Q: What is the starting design, and what is it aimed at?

A: It is a nanobody directed at a histidine kinase from Planotetraspora silvatica, possibly just one domain of that protein.

Target: MRARDLVSDFPTVTLDTPALEAARLLADRDLPGLIVVDDRNRPLTILPGTQVLRLAVPRYCQDDPALARVVDEAHADAFMRALGSKTVRECMPEQPRELAIAGSHATVLEMAALMARIHSPLVAVVDSGRLVGAVTLRALLDHVLAA

Starting nanobody: QVQLVESGGGLVQAGDSLRLSCAASGRTFSIPYMAWFRQAPGKEREFVAAISWIFGRTYYADSVRGRFTISKDNAKNTVNLRMNSLKSEDTAIYYCAALLRLSPSAAYNPDDYNYWGQGTQVTVSS

Residues are numbered sequentially along each chain, not by an antibody scheme. All structures and binding effects here are computed estimates that experiments would have to confirm.

Q: How does it sit?

A: In the binder's CDR3, Leu100 lies against target Asp9, Arg101 against Thr14 and Val37, and Leu102 among Val13, Thr17, Glu21 and Leu25. Both leucines form backbone hydrogen bonds with target Thr12, and Tyr115 hydrogen-bonds to Asp9. CDR2 meets a target helix at Glu21, Arg24 and Leu25, while CDR1 touches target Ser8, Pro11 and Arg29. This design is the initial reference, the running best against which each candidate is judged.

Q: What happens with Ile54Asn and Leu100Arg?

A: This candidate is expected to be a much weaker binder. In the reference, Ile54 in CDR2 rests on target Arg24 and Leu25, and Leu100 on Asp9. Both edits replace a hydrophobic side chain with a polar one, but no reliable pose emerges, and their effects cannot be separated.

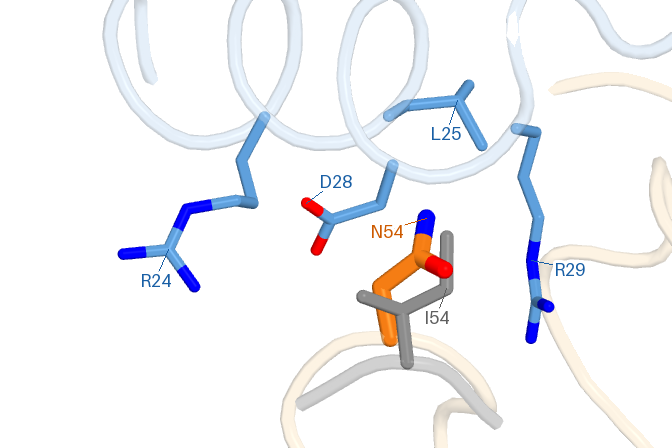
Ile54Asn overlaid on the reference pose near target Arg24 and Leu25, with the old side chain gray, the new one orange and target residues blue. In every panel, a dashed line is a polar contact in that particular model; the text counts only contacts that most of the models share.

Q: And Ile54Gln, Phe55Leu and Leu100Glu?

A: Together they are expected to give a much weaker binder, with no dependable placement. Besides changing the same two positions, they remove the CDR2 ring that lies against target Glu21 and Arg24. Glutamate might also be repelled by target Asp9, though no single edit can be blamed.

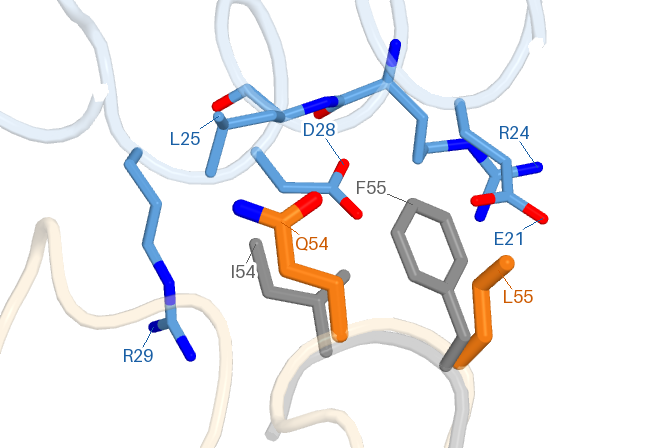
Ile54Gln and Phe55Leu overlaid on the reference pose beside target Glu21, Arg24 and Leu25.

Q: What about Leu100His alone?

A: A much weaker binder is expected. Leucine lies against target Asp9 while its backbone pairs with Thr12; with histidine, the binding pose becomes uncertain. A flat, polar ring probably fits this spot poorly.

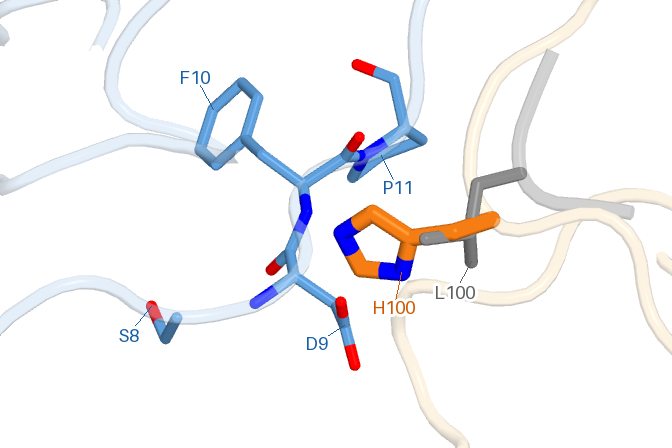
Leu100His overlaid on the reference pose near target Asp9, Phe10 and Pro11.

Q: How does Ser30Ala fare?

A: It is expected to be a stronger binder and becomes the reference. This CDR1 residue moves from touching target Arg29 to resting on Asp9 and Phe10, while binder Pro32 loses its packing with Pro11. A small methyl group plausibly settles beside the phenylalanine more readily than a side chain bearing a hydroxyl.

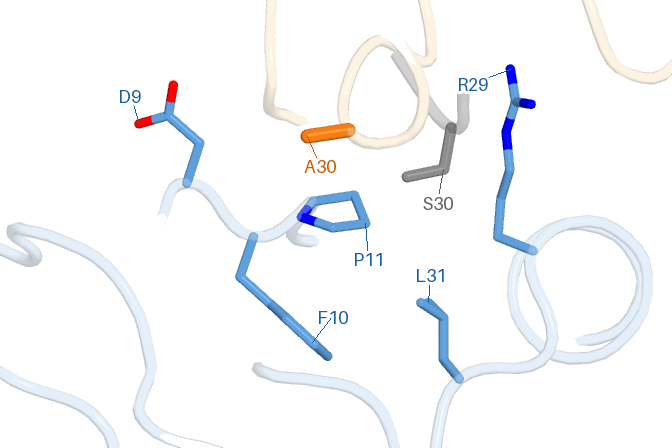
Ser30Ala with target Asp9, Phe10, Pro11 and Arg29.

Q: What do Phe55Leu, Leu100Val and Ser103Asp do?

A: The result is expected to be a much weaker binder. The edits shrink two side chains that contact the target and put a charge on CDR3's Ser103, which only grazes target Thr14 and Thr17. Without a trustworthy pose, the cause stays open.

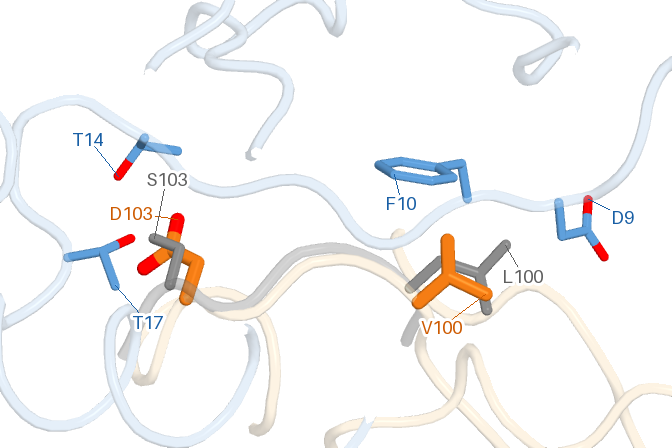
Leu100Val and Ser103Asp with target Asp9, Phe10, Thr14 and Thr17.

Q: And Leu102Gln?

A: This too is expected to be a much weaker binder. Leu102 nestles among target Val13, Thr17, Glu21 and Leu25, with backbone hydrogen bonds to Thr12 and Thr17. Glutamine yields no convincing pose, probably because its amide is costly to bury against those partly hydrophobic neighbors.

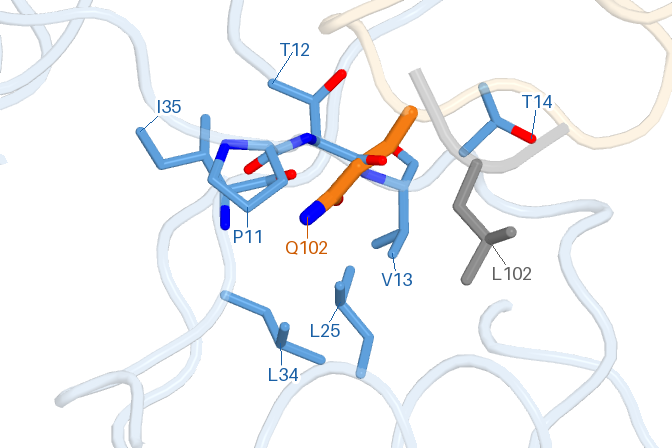
Leu102Gln overlaid on the reference pose near target Thr12, Val13 and Leu25.

Q: What comes of Phe29Ser, Trp53Leu and Phe55Val?

A: The candidate is expected to be a much stronger binder, and all three edits carry forward. Binder Ser29 gives up phenylalanine's packing on target Arg29 but keeps the backbone hydrogen bond. Leu53, like the tryptophan, only brushes Arg29, and Val55 keeps Glu21 while losing Arg24. Elsewhere, binder Ile31 gains a backbone hydrogen bond to Arg29, and binder Ser103 settles against Thr14. Shedding three bulky rings may let the loops seat better, but no edit can be credited alone.

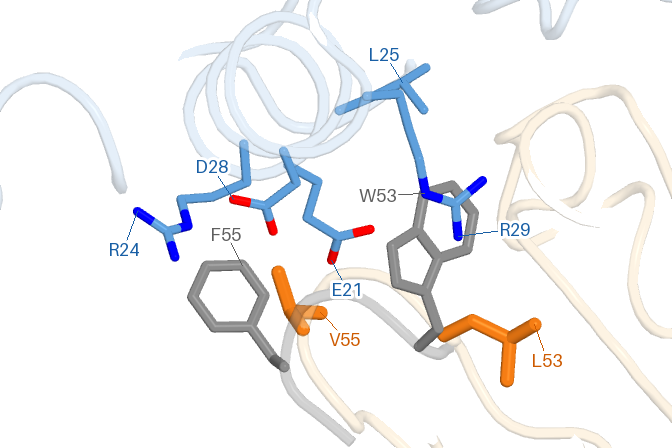
Phe55Val and Trp53Leu beside target Glu21, Arg24, Leu25 and Arg29.

Q: How about Pro32Ala with Asp112Ala?

A: This pair is expected to make a stronger binder and joins the reference. Pro32 in CDR1 barely reaches target Pro11 and Arg29, and Asp112 in CDR3 barely reaches Asp39; neither alanine makes lasting contact. Binder Ser103 gains a hydrogen bond to Thr14, while binder Arg27 loses one to Ser8 and Arg101 comes away from Asp39. Removing an acid near Asp39 or loosening CDR1 could help, but the contacts do not settle it.

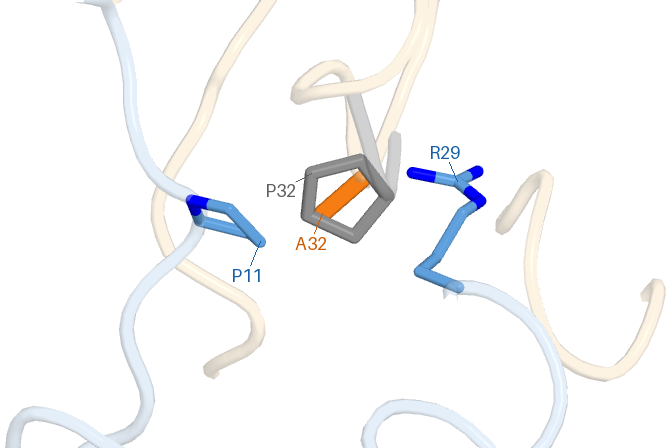
Pro32Ala near target Pro11 and Arg29.

Q: What is the effect of Ala30Leu and Tyr115His?

A: They are expected to produce a much weaker binder. Leu30 touches target Asp9 and Pro11 but loses alanine's contact with Phe10. His115 keeps tyrosine's hydrogen bond to Asp9 without its packing, and binder Arg101 gains contact with Thr12. Leucine may be too large, histidine too small, or both.

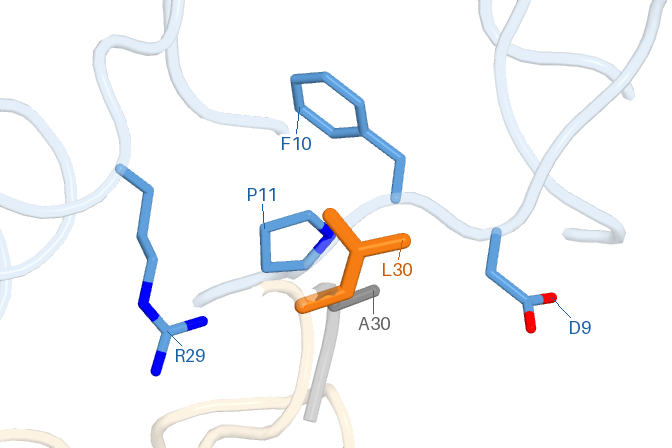
Ala30Leu with target Asp9, Phe10 and Pro11.

Q: And Ala30Asp by itself?

A: It is expected to be a much weaker binder. Aspartate also trades target Phe10 for Pro11, and it brings a negative charge close to Asp9. Repulsion and lost packing are the likely costs.

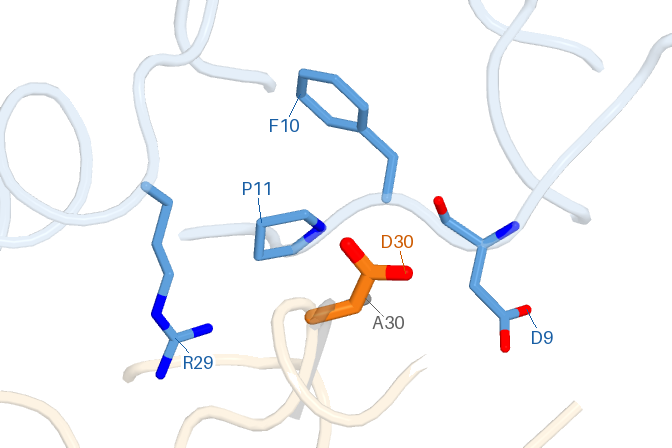
Ala30Asp with target Asp9, Phe10 and Pro11.

Q: What about Ala30Arg, Leu53Trp and Ala112Glu?

A: Here a much weaker binder is expected, and no clear pose forms. Arginine could in principle pair with target Asp9, but it is far larger than the alanine resting there. The other edits restore bulk near target Arg29 and an acid at binder position 112, so the loss cannot be assigned.

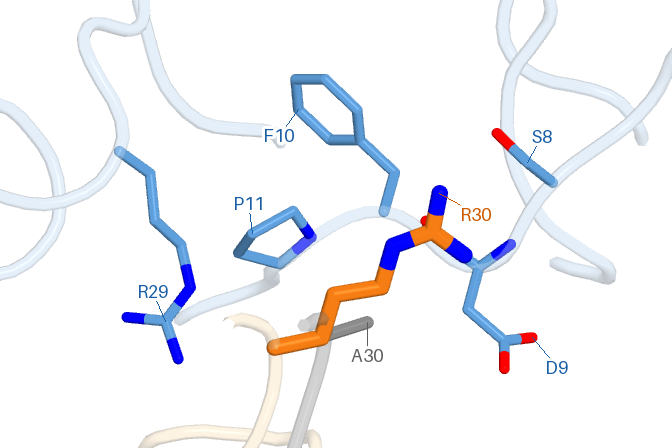
Ala30Arg near target Asp9, Phe10 and Arg29.

Q: How do Arg101Lys, Leu102Ile and Pro104Phe turn out?

A: The combination is expected to be a much weaker binder. In the reference, Arg101 lies on target Thr14 and Val37, Leu102 reaches Val13 and Leu25, and Pro104 meets Pro18. The candidate cannot be placed reliably. Charge and hydrophobic character are largely preserved, which suggests that shape matters somewhere along this CDR3 stretch.

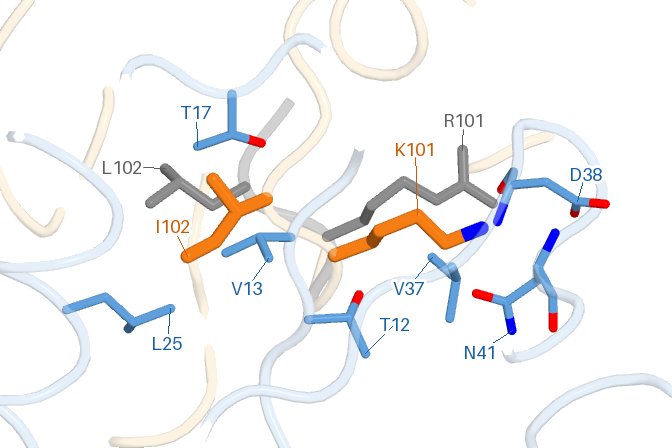
Leu102Ile and Arg101Lys overlaid on the reference pose near target Val13, Leu25 and Val37.

Q: And Leu102Arg alone?

A: Again, it is expected to be a much weaker binder, with no credible pose. Although target Glu21 offers an opposite charge nearby, leucine's place against Val13 and Leu25 seems unsuited to a long, charged side chain, as it does to glutamine.

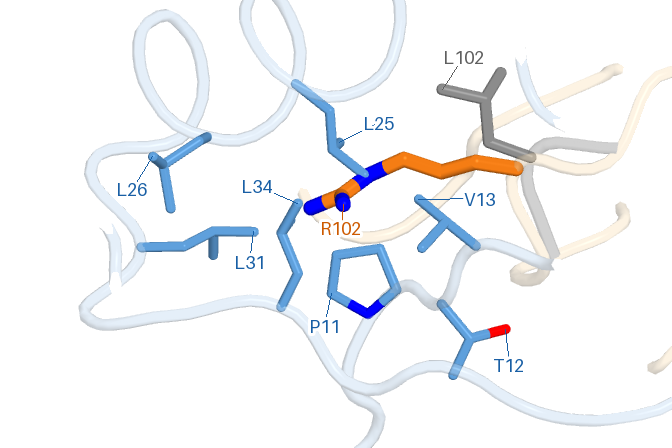
Leu102Arg overlaid on the reference pose near target Val13, Leu25 and Leu34.

Q: What happens with Ala30Gly, Ala32Val and Arg57Thr?

A: This is expected to be a comparable binder, so the reference stands. Gly30 leaves target Asp9 and Phe10 and only skims Pro11 and Arg29. Val32, where alanine made no lasting contact, lightly touches those two and Leu25. In CDR2, Thr57 loses arginine's salt bridge to Glu21. Binder Ser103 also loses its hydrogen bond to Thr14, while Arg101 regains Asp39. The salt bridge looks dispensable in this combination, though gains and losses may cancel.

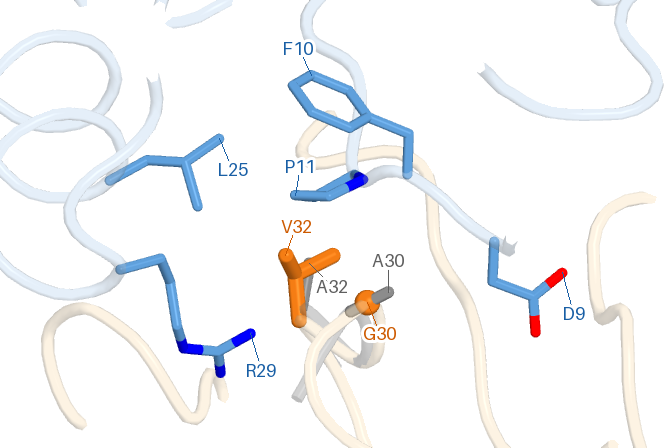
Ala30Gly and Ala32Val with target Phe10, Pro11, Leu25 and Arg29.

Q: What does Leu100Ile do?

A: It is expected to be a weaker binder. Isoleucine still lies against target Asp9, but the backbone hydrogen bond with Thr12 disappears. Binder Ala30 gains Pro11, and binder Arg101 gains Asp39 and a hydrogen bond to the backbone of Asp38, evidently without compensating. Branching next to the backbone may disturb the pairing; as with histidine, leucine's particular shape seems to matter.

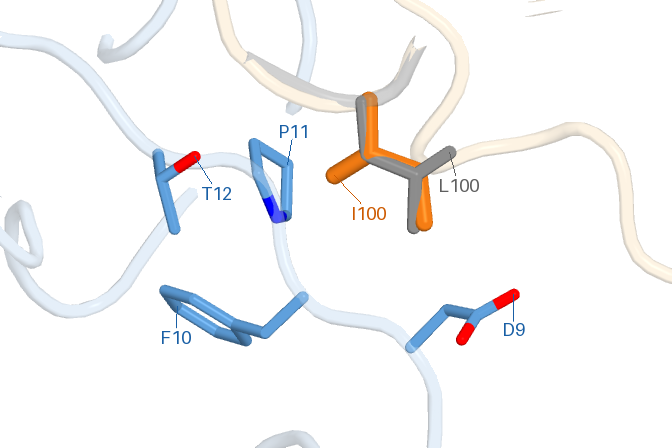
Leu100Ile with target Asp9, Pro11 and Thr12.

Q: Which design is best overall?

A: The one carrying Phe29Ser, Ser30Ala, Pro32Ala, Trp53Leu, Phe55Val and Asp112Ala. It is expected to be a much stronger binder than the start, and its interface is modelled with confidence.

Final nanobody: QVQLVESGGGLVQAGDSLRLSCAASGRTSAIAYMAWFRQAPGKEREFVAAISLIVGRTYYADSVRGRFTISKDNAKNTVNLRMNSLKSEDTAIYYCAALLRLSPSAAYNPDAYNYWGQGTQVTVSS

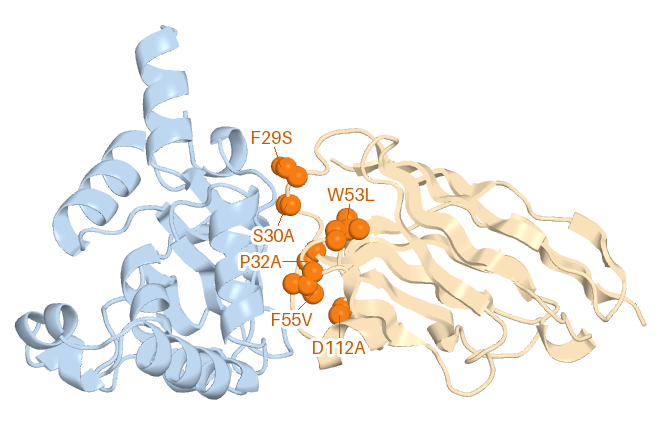
The final complex, with the target pale blue, the binder pale orange and side chains that differ from the start as orange spheres.

Q: What does this target want from a binder?

A: The predictions favor a CDR3 with leucines at 100 and 102, both pairing through their backbones with target Thr12, and Leu102 reaching Val13 and Leu25. Around them, the best design keeps Arg101 on target Thr14 and Val37, Pro104 on Pro18 and Tyr115 on Asp9, with Ser103 and Ser105 hydrogen-bonding to Asp16, though none of these is tested alone.

In CDR1 they favor a small residue at 30, with alanine resting on target Asp9 and Phe10, and backbone hydrogen bonds from positions 29 and 31 to target Arg29. In CDR2, hydrophobic Ile54 and Val55 cover the target helix. Smaller side chains at 29, 53 and 55 are favored as a group, as are alanines at 32 and 112 together.

They argue against polar or charged residues at 102, replacing Leu100 even with isoleucine, an acid at 30 beside target Asp9, and probably bulk at that position too.